# Refining a minibinder against a sigma-54 factor interaction domain

The target is a sigma-54 factor interaction domain-containing protein from unclassified Acidobacteriota, and the sequence used may be one domain of it. Its site combines a β-strand with neighbouring helices that carry both hydrophobic and charged side chains.

Target sequence: MRIIAATNANLEQLVQDGRFREDLYYRLNVIRLTIAPLRERRDEIPTLVHHFVGRAASEYAKGRLRVAEETMEHLVLYPWPGNVRQLQNELRRMVALADPDSVLTPTALSESILRATPRATRSGNGLEIVVPLTDKLIPTLTRIEGEMIRMALRSSQGRVDAAARALGISRKGLYLKRQRLGL

Starting minibinder, 65 residues: ERTYEYDYDEYLKMSVKERVAFWEEKAGFESLFDKEKERYVLFDKKDDGLIVLDKDGIPINPNAQ

Predicted starting complex, target first:
């Protein structure tokens, strides 16, 4: 005789009838939720930044502070080894040092964040980024890949086909890279 | 890495408000609502990580497409 998998309703009845151990029933109905590090939730970083800056601005009487787009890009790219606590501490420091009613530009960021999140800059024949060759290989390549994709999409006004052509890859290839990188 | 276990059937019987409060009480999470993405973002000061819930209070993976 084969035992067919039952729904939760069937399991409850089997437990009540004494045909199924109650401790096994609870194990089958329990779901586990893992707290994720901030680098796995990068799409939520802008929301957290606005929240923490707003709270700190109120606390330090700085009025209305805005976060420059370039500053936000650095904050999103940083891996945040200290997660939310580190992010909050950085933002509180930036706000404490800011002039009231000002814009938080990249100069407000800690040097360690700026150094670890190189940004594309204009030079002779186009946009360039500087990366330290002393960093680990895979994370460095991932940052370069992400920056190139972001710049191509921005330059193409979000048009995926144009961005893919600019990058020298297929539309399918660009889609898969964006999915992997959370862009 | 921290995990929390919960009874799925009992969780689904809760309202959205009760689901958010469940996490706030269970581990002292603070919540905020992302109006643009229509998601709850919960963070635990002790664990330094995130939980994300959809607008109905159901946990989601924010890296999913």
């Amino acid at each position: 005789m084969r035992i067919i998998a039952a729904t939760n309703a069937n399991l409850e009845q089997l437990v009540q009838d004494g045909r199924f151990r109650e401790d096994l029933y609870y194990r089958l109905n329990v779901i586990r939720l893992t707290i994720a590090p901030l680098r796995e939730r990068r799409d939520e970083i802008p929301t957290l930044v606005h929240h923490f800056v707003g709270r700190a601005a109120s606390e330090y009487a700085k009025g209305r502070l805005r976060v420059a787009e370039e500053t936000m890009e650095h904050l999103v790219l940083y891996p945040w080894p200290g997660n939310v606590r580190q992010l909050q501490n950085e933002l509180r420091r930036m706000v404490a040092l800011a002039d009231p009613d000002s814009v938080l530009t990249p100069t407000a960021l800690s040097e360690s964040i700026l150094r670890a999140t190189p940004r594309a800059t204009r030079s002779g024949n186009g946009l360039e980024i500087v990366v330290p060759l002393t960093d680990k290989l895979i994370p460095t390549l991932t940052r370069i890949e992400g920056e190139m994709i972001r710049m191509a999409l921005r330059s193409s006004q979000g048009r995926v086909d144009a961005a893919a052509r600019a990058l020298g890859i297929s539309r399918k290839g660009l889609y898969l890279k964006r999915q992997r990188l959370g862009l | 890495e921290r995990t929390y276990e919960y009874d799925y059937d009992e969780y689904l019987k809760m309202s959205v408000k009760e689901r958010v409060a469940f996490w706030e009480e269970k581990a002292g999470f603070e919540s905020l609502f992302d109006k643009e993405k229509e998601r709850y973002v919960l963070f635990d000061k002790k664990d330094d990580g995130l939980i994300v819930l959809d607008k109905d209070g159901i946990p989601i993976n924010p890296n999913a497409q």

All structures and outcomes here are computational predictions, not experimental measurements.

In the starting model, the binder's first strand pairs with the target strand through backbone hydrogen bonds to target I31, L33 and I35. Binder V41, F43 and L50 gather around target L48 on the helical surface. Each mutant is built on the incumbent, the best design so far, and compared with it. All swaps are in the binder.

## 1. Positions 30 and 47

Swapping E to F at position 30 and D to E at position 47 is predicted to leave a far weaker binder. In the incumbent, binder E30 hydrogen-bonds to target H51 and forms a salt bridge with target R55, while binder D47 rests against target I35. Phenylalanine can make neither polar interaction, a plausible cost. However, the mutant cannot be placed reliably on the target, and neither swap can be blamed alone. Both are dropped.

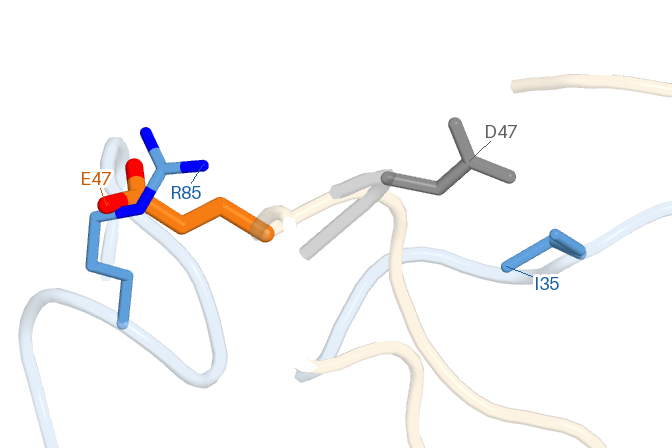
D to E at position 47 near target I35 and R85, with the mutant laid onto the earlier pose (old side chain gray, new orange, target residues blue). Here and below, any dashes link polar atoms that lie close in one sampled model; some don't hold up in repeat predictions, and the text doesn't count them.

## 2. Position 46

In the mutant with K to E at position 46, the predicted hold on the target is about the same. The binder's loop lysine only grazes target R85, and glutamate finds no lasting partner. Charge seems to matter little this far out, and the incumbent stays.

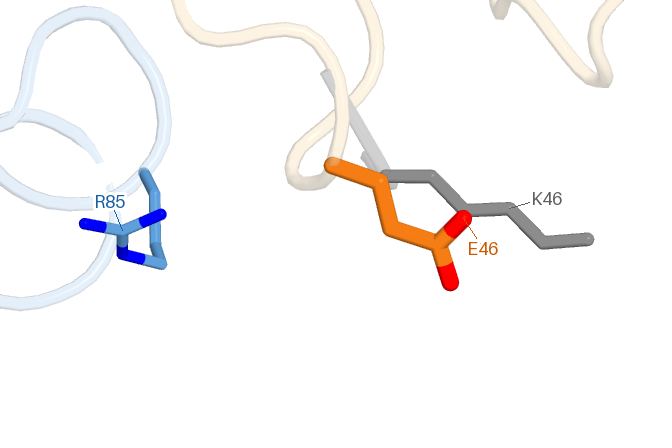
K to E at position 46, beside target R85.

## 3. Position 63

What N to G at position 63 does, basically, is leave predicted binding as it was. Binder N63, in a loop, scarcely reaches target E40, and glycine makes no steady contact. There is apparently little to lose, and the swap is not kept.

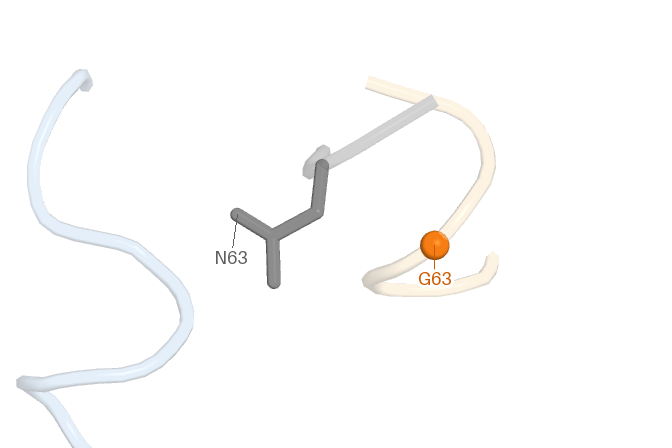
N to G at position 63, with the old binder laid onto the new pose and no target residue near enough to draw.

## 4. Position 49

The predicted affinity conferred by G to W at position 49 trails far behind the incumbent's. Binder G49 lies in a loop that brushes target I35, A36 and V84. With tryptophan, no dependable bound arrangement emerges. The large ring may not fit, or the loop may need backbone angles that only glycine adopts easily. Glycine stays.

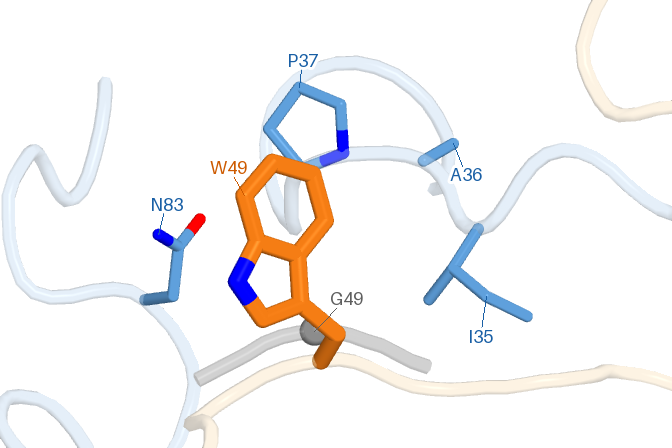
G to W at position 49, among target I35, A36, P37 and N83.

## 5. Position 8

Y to R at position 8, when placed in the incumbent, shifts predicted binding favorably. The tyrosine, in the binder's first helix, makes a backbone hydrogen bond with target N29 and leans on target I31. Arginine keeps both and also lies against target N29 and V30, suggesting that its long, flexible chain follows this surface better than a rigid ring. Nearby, binder E5 gains a salt bridge with target R32. This mutant becomes the incumbent.

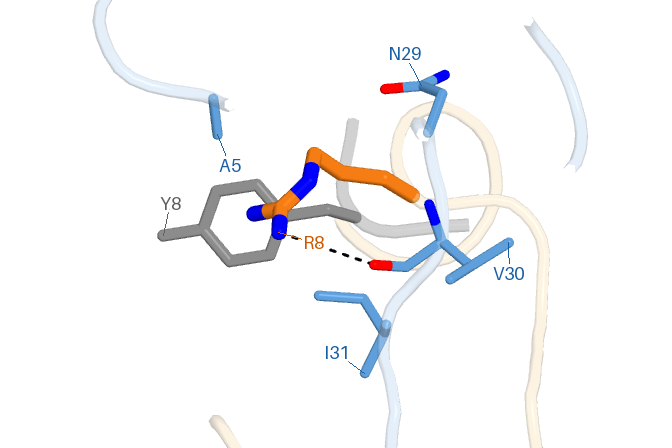
Y to R at position 8, with target A5, N29, V30 and I31.

## 6. Positions 59 and 60

Swapping P to W at position 59 and I to K at position 60 is expected to weaken binding. In this binder loop, position 59 moves from target I31 and L33 to R32 and L33, and position 60 loses its backbone hydrogen bond to target R41.

The strand pairing also slips: binder R2 bonds to target L33 instead of I35, and binder Y4 bonds to target I31. The bulky tryptophan may force this change of register, although it is not tested alone. The incumbent stays.

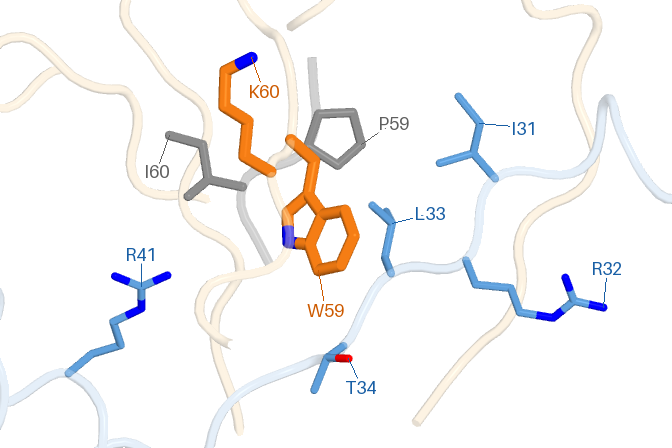
P to W at position 59 and I to K at position 60, with target I31 through T34 and R41.

## 7. Position 34

With D to N at position 34, the binder's modelled hold is essentially unchanged. Binder D34, on the second strand, hydrogen-bonds to target T47 but sits near the like charge of target E44. Neutral asparagine hydrogen-bonds to both. That apparent gain may be offset by binder K37 losing its bond to the backbone of target D43. Aspartate is retained.

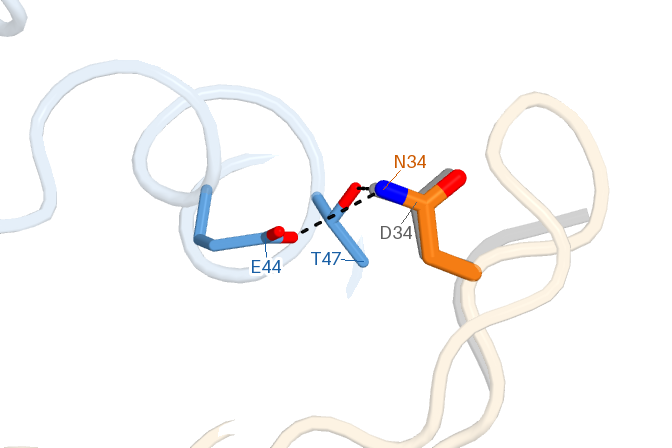
D to N at position 34, beside target E44 and T47.

## 8. Positions 39 and 43

Together, R to W at position 39 and F to Y at position 43 reduce predicted binding. Both lie on the binder's third strand. Binder R39 forms salt bridges with target D43 and E44, whereas tryptophan merely rests on E44. At binder position 43, tyrosine keeps target F52 and V84 and adds a hydrogen bond to R55, but gives up L48 and H51. Lost charge pairing, poorer packing or both could be responsible, and neither swap is kept.

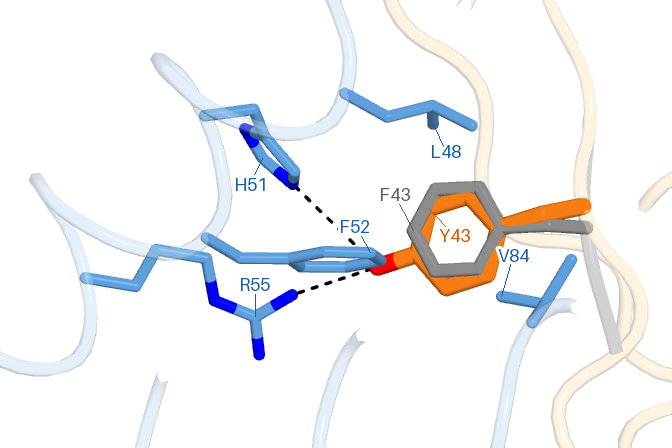
F to Y at position 43, with target L48, H51, F52, R55 and V84.

## 9. Positions 8 and 34

The computed affinity with R to D at position 8 and D to T at position 34 falls far below the incumbent's. Binder D8 still touches target N29, V30 and I31, but its backbone hydrogen bond with N29 disappears, as does the bond from binder D9 to that residue. Binder T34 touches target T47 without the former hydrogen bond. Polar anchoring thus weakens in separate regions, which may explain the large drop. The incumbent stays.

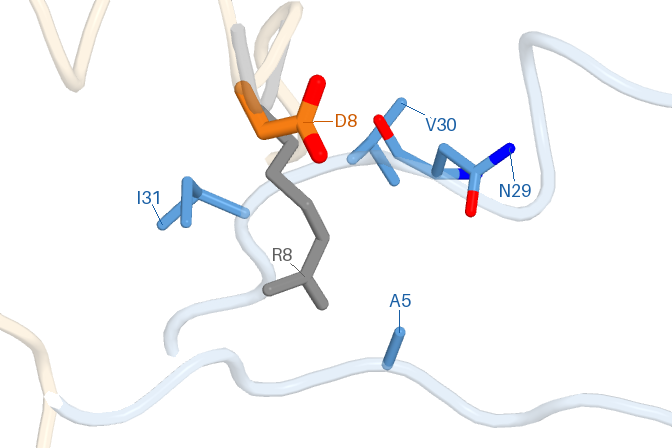
R to D at position 8, with target A5, N29, V30 and I31.

## 10. Position 8

Placed in the incumbent, R to P at position 8 shifts predicted binding unfavorably. Proline retains contact with target V30 and I31 but loses both packing and backbone bonding with target N29. Binder D9 releases that residue too. Proline has no amide hydrogen and restricts the backbone, either of which could disrupt this junction. Arginine stays.

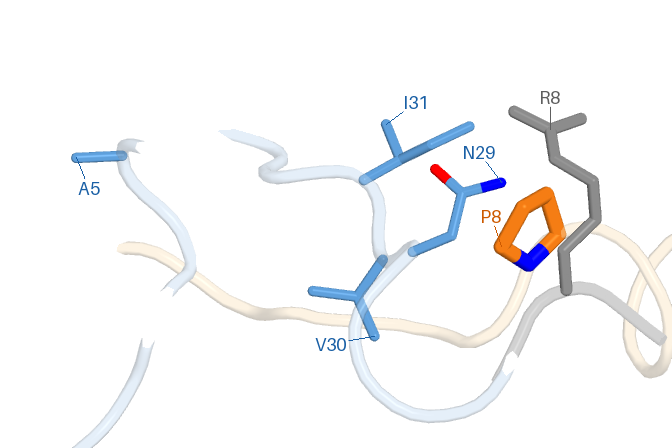
R to P at position 8, with target A5, N29, V30 and I31.

## 11. Positions 5 and 50

Swapping E to R at position 5 and L to M at position 50 gives a weaker predicted binder. Binder E5 forms a salt bridge with target R32. Arginine puts a like charge there instead, though it reaches target E12. On the binder's fourth strand, M50 preserves the backbone bond with target A36 and most of leucine's packing, trading target V84 for E44. Repulsion is a reasonable suspect, but methionine may contribute. Both swaps are dropped.

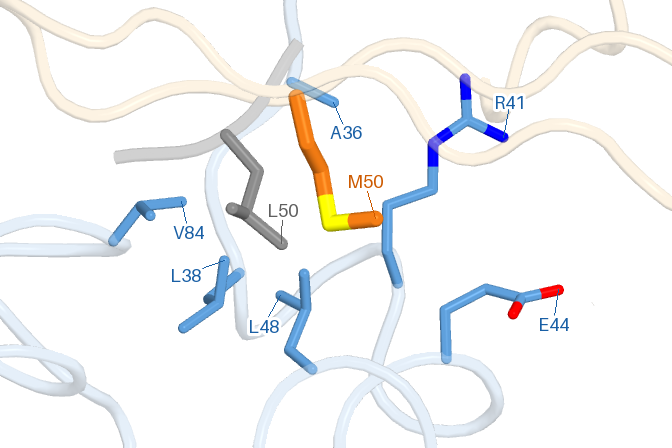
L to M at position 50, among target A36, L38, R41, E44, L48 and V84.

## 12. Positions 9 and 43

In the mutant with D to N at position 9 and F to I at position 43, the computed hold is about the same. Binder N9 removes a like charge near target E12 but forfeits the hydrogen bond to target N29. Binder I43 loses target H51 while still covering L48, F52 and V84. A smaller hydrophobic residue seems adequate there, unless the swaps offset each other. The incumbent stays.

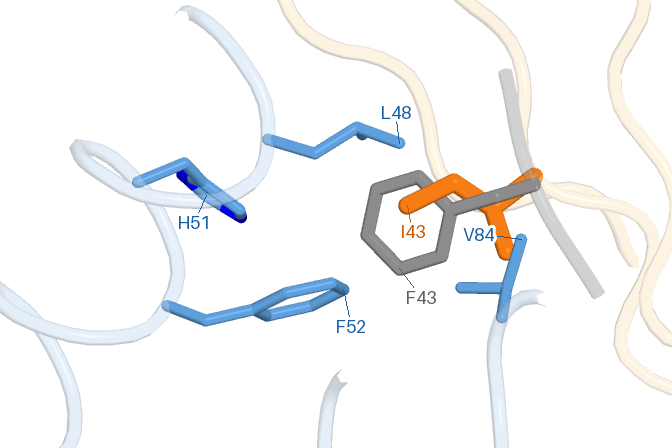
F to I at position 43, with target L48, H51, F52 and V84.

## 13. Positions 45 and 51

What K to E at position 45 and I to V at position 51 do is boost predicted binding. The contacts do not explain why. Binder loop position 45 only skims target R85 and Q88 in either form, and binder V51, on the fourth strand, meets target L33 and I35 as isoleucine does. A negative charge near target R85 might help, but neither swap is isolated. Both enter the new incumbent.

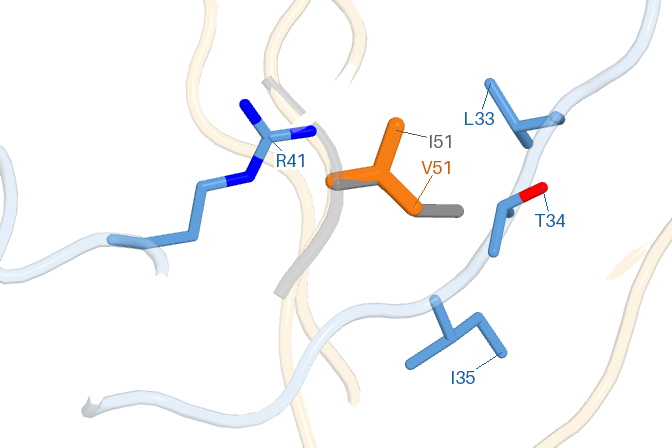
I to V at position 51, with target L33, T34, I35 and R41.

## 14. Position 30

The predicted affinity conferred by E to S at position 30 roughly equals the incumbent's. On the binder's second strand, the short serine loses glutamate's links to target H51 and R55. Binder E45, however, takes up a salt bridge with target R55, which may compensate. The swap is not kept.

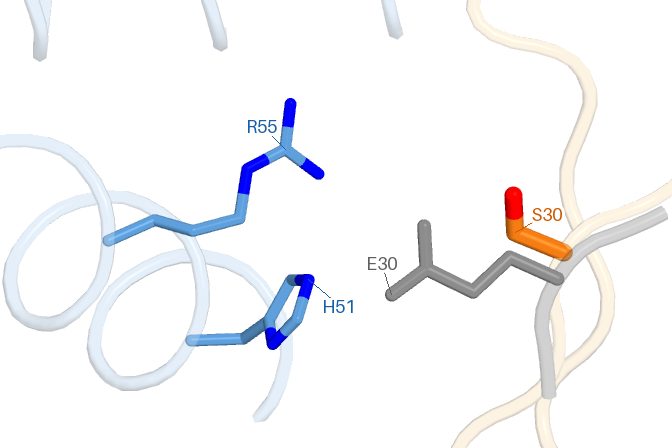
E to S at position 30, near target H51 and R55.

## 15. Position 6

Y to F at position 6, introduced into the incumbent, leaves modelled binding about where it was. Either residue on the binder's first strand makes the backbone hydrogen bond with target I31. That bond does not involve the tyrosine hydroxyl, which appears dispensable. The incumbent stays.

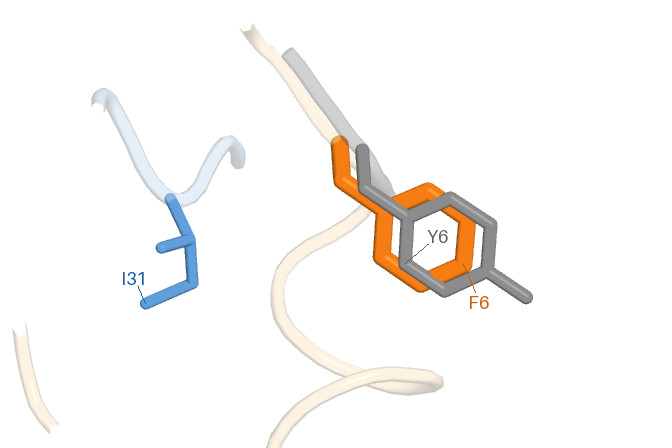
Y to F at position 6, beside target I31.

## 16. Positions 41 and 50

Swapping V to I at position 41 and L to F at position 50 is predicted to leave a weaker binder. Yet binder I41 adds target T47 to its contacts with E44 and L48, and binder F50 keeps leucine's partners while adding target E44 and V84. These gains do not account for the decline. Enlarging both residues around target L48 may crowd the interface. Neither swap is kept.

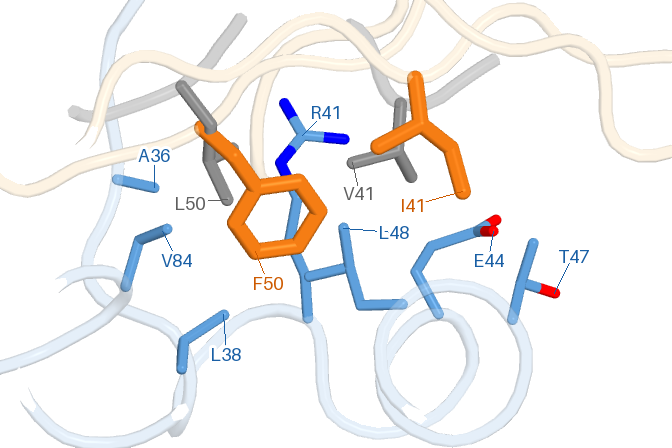
L to F at position 50 and V to I at position 41, with target A36, L38, R41, E44, T47, L48 and V84.

## 17. Position 41

In the mutant with V to L at position 41, the predicted hold is stronger. From the binder's third strand, leucine keeps valine's contacts with target E44 and L48 and extends to T47. Binder L50 also gains contact with target E44 and a backbone hydrogen bond to target R41.

Isoleucine reaches the same target residues in mutant 16, so reach alone is an incomplete explanation. Leucine's branching may fit better, or phenylalanine at position 50 may mask a benefit in that mutant. Leucine joins the incumbent.

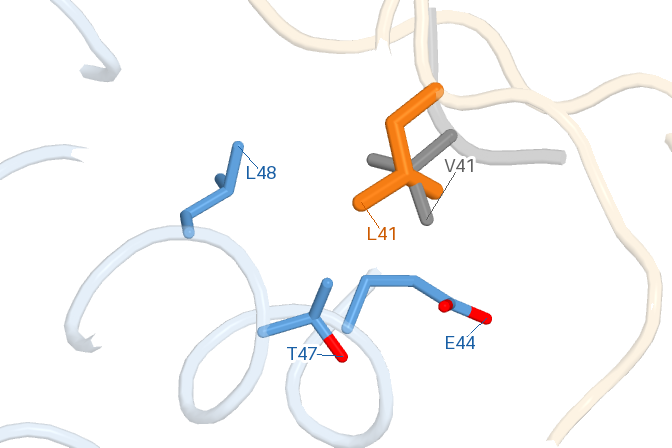
V to L at position 41, against target E44, T47 and L48.

## 18. Positions 46 and 60

K to E at position 46 and I to M at position 60 basically leave predicted binding as it was. Binder position 46 again loses only a glancing touch with target R85. Binder M60 preserves the hydrogen bond to target R41, made through its backbone, which probably explains the tolerance. The incumbent stays.

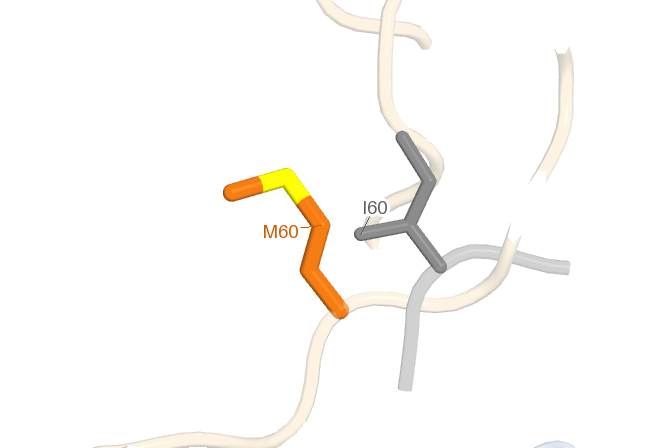
I to M at position 60, with no target residue near enough to draw.

## The resulting design

The best design is mutant 17, predicted to bind far better than the start, with a confidently modelled interface. It carries Y to R at position 8, V to L at position 41, K to E at position 45 and I to V at position 51.

Final sequence: ERTYEYDRDEYLKMSVKERVAFWEEKAGFESLFDKEKERYLLFDEKDDGLVVLDKDGIPINPNAQ

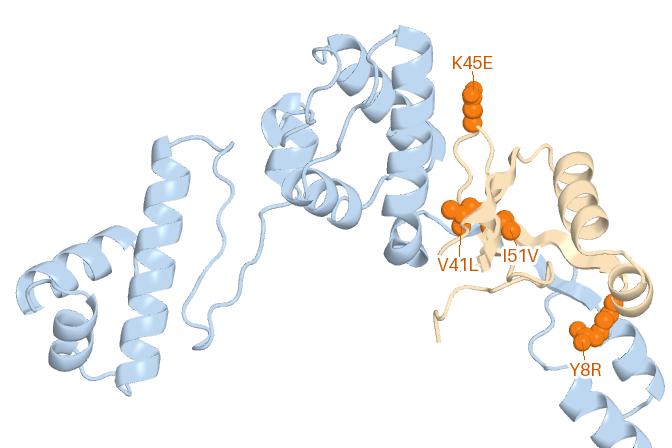
The whole final complex, with the target pale blue, the binder pale orange and side chains that differ from the start as orange spheres.

## What this target wants from a binder

Along the target strand, the predictions favor backbone pairing from binder positions 2, 4 and 6, flanked by bonds from position 8 to target N29 and from position 50 to target A36. Arginine is the best residue tried at position 8, and binder E5 complements target R32.

Against the helices, they favor moderately sized hydrophobic side chains: leucine at binder positions 41 and 50, and phenylalanine or perhaps isoleucine at 43. Binder R39 supplies a positive charge opposite target E44. Binder E45 and V51 are favored as a pair, while positions 6, 46 and 63 tolerate the swaps tried.

The predictions argue against tryptophan in place of binder G49 and against proline at position 8. Less certainly, because the evidence comes from paired swaps, they discourage aspartate at 8, a positive charge at 5, and bulky aromatic rings at 39, 50 or 59. Overall, they favor side chains that fill the surface while preserving the backbone hydrogen bonds and the strand register.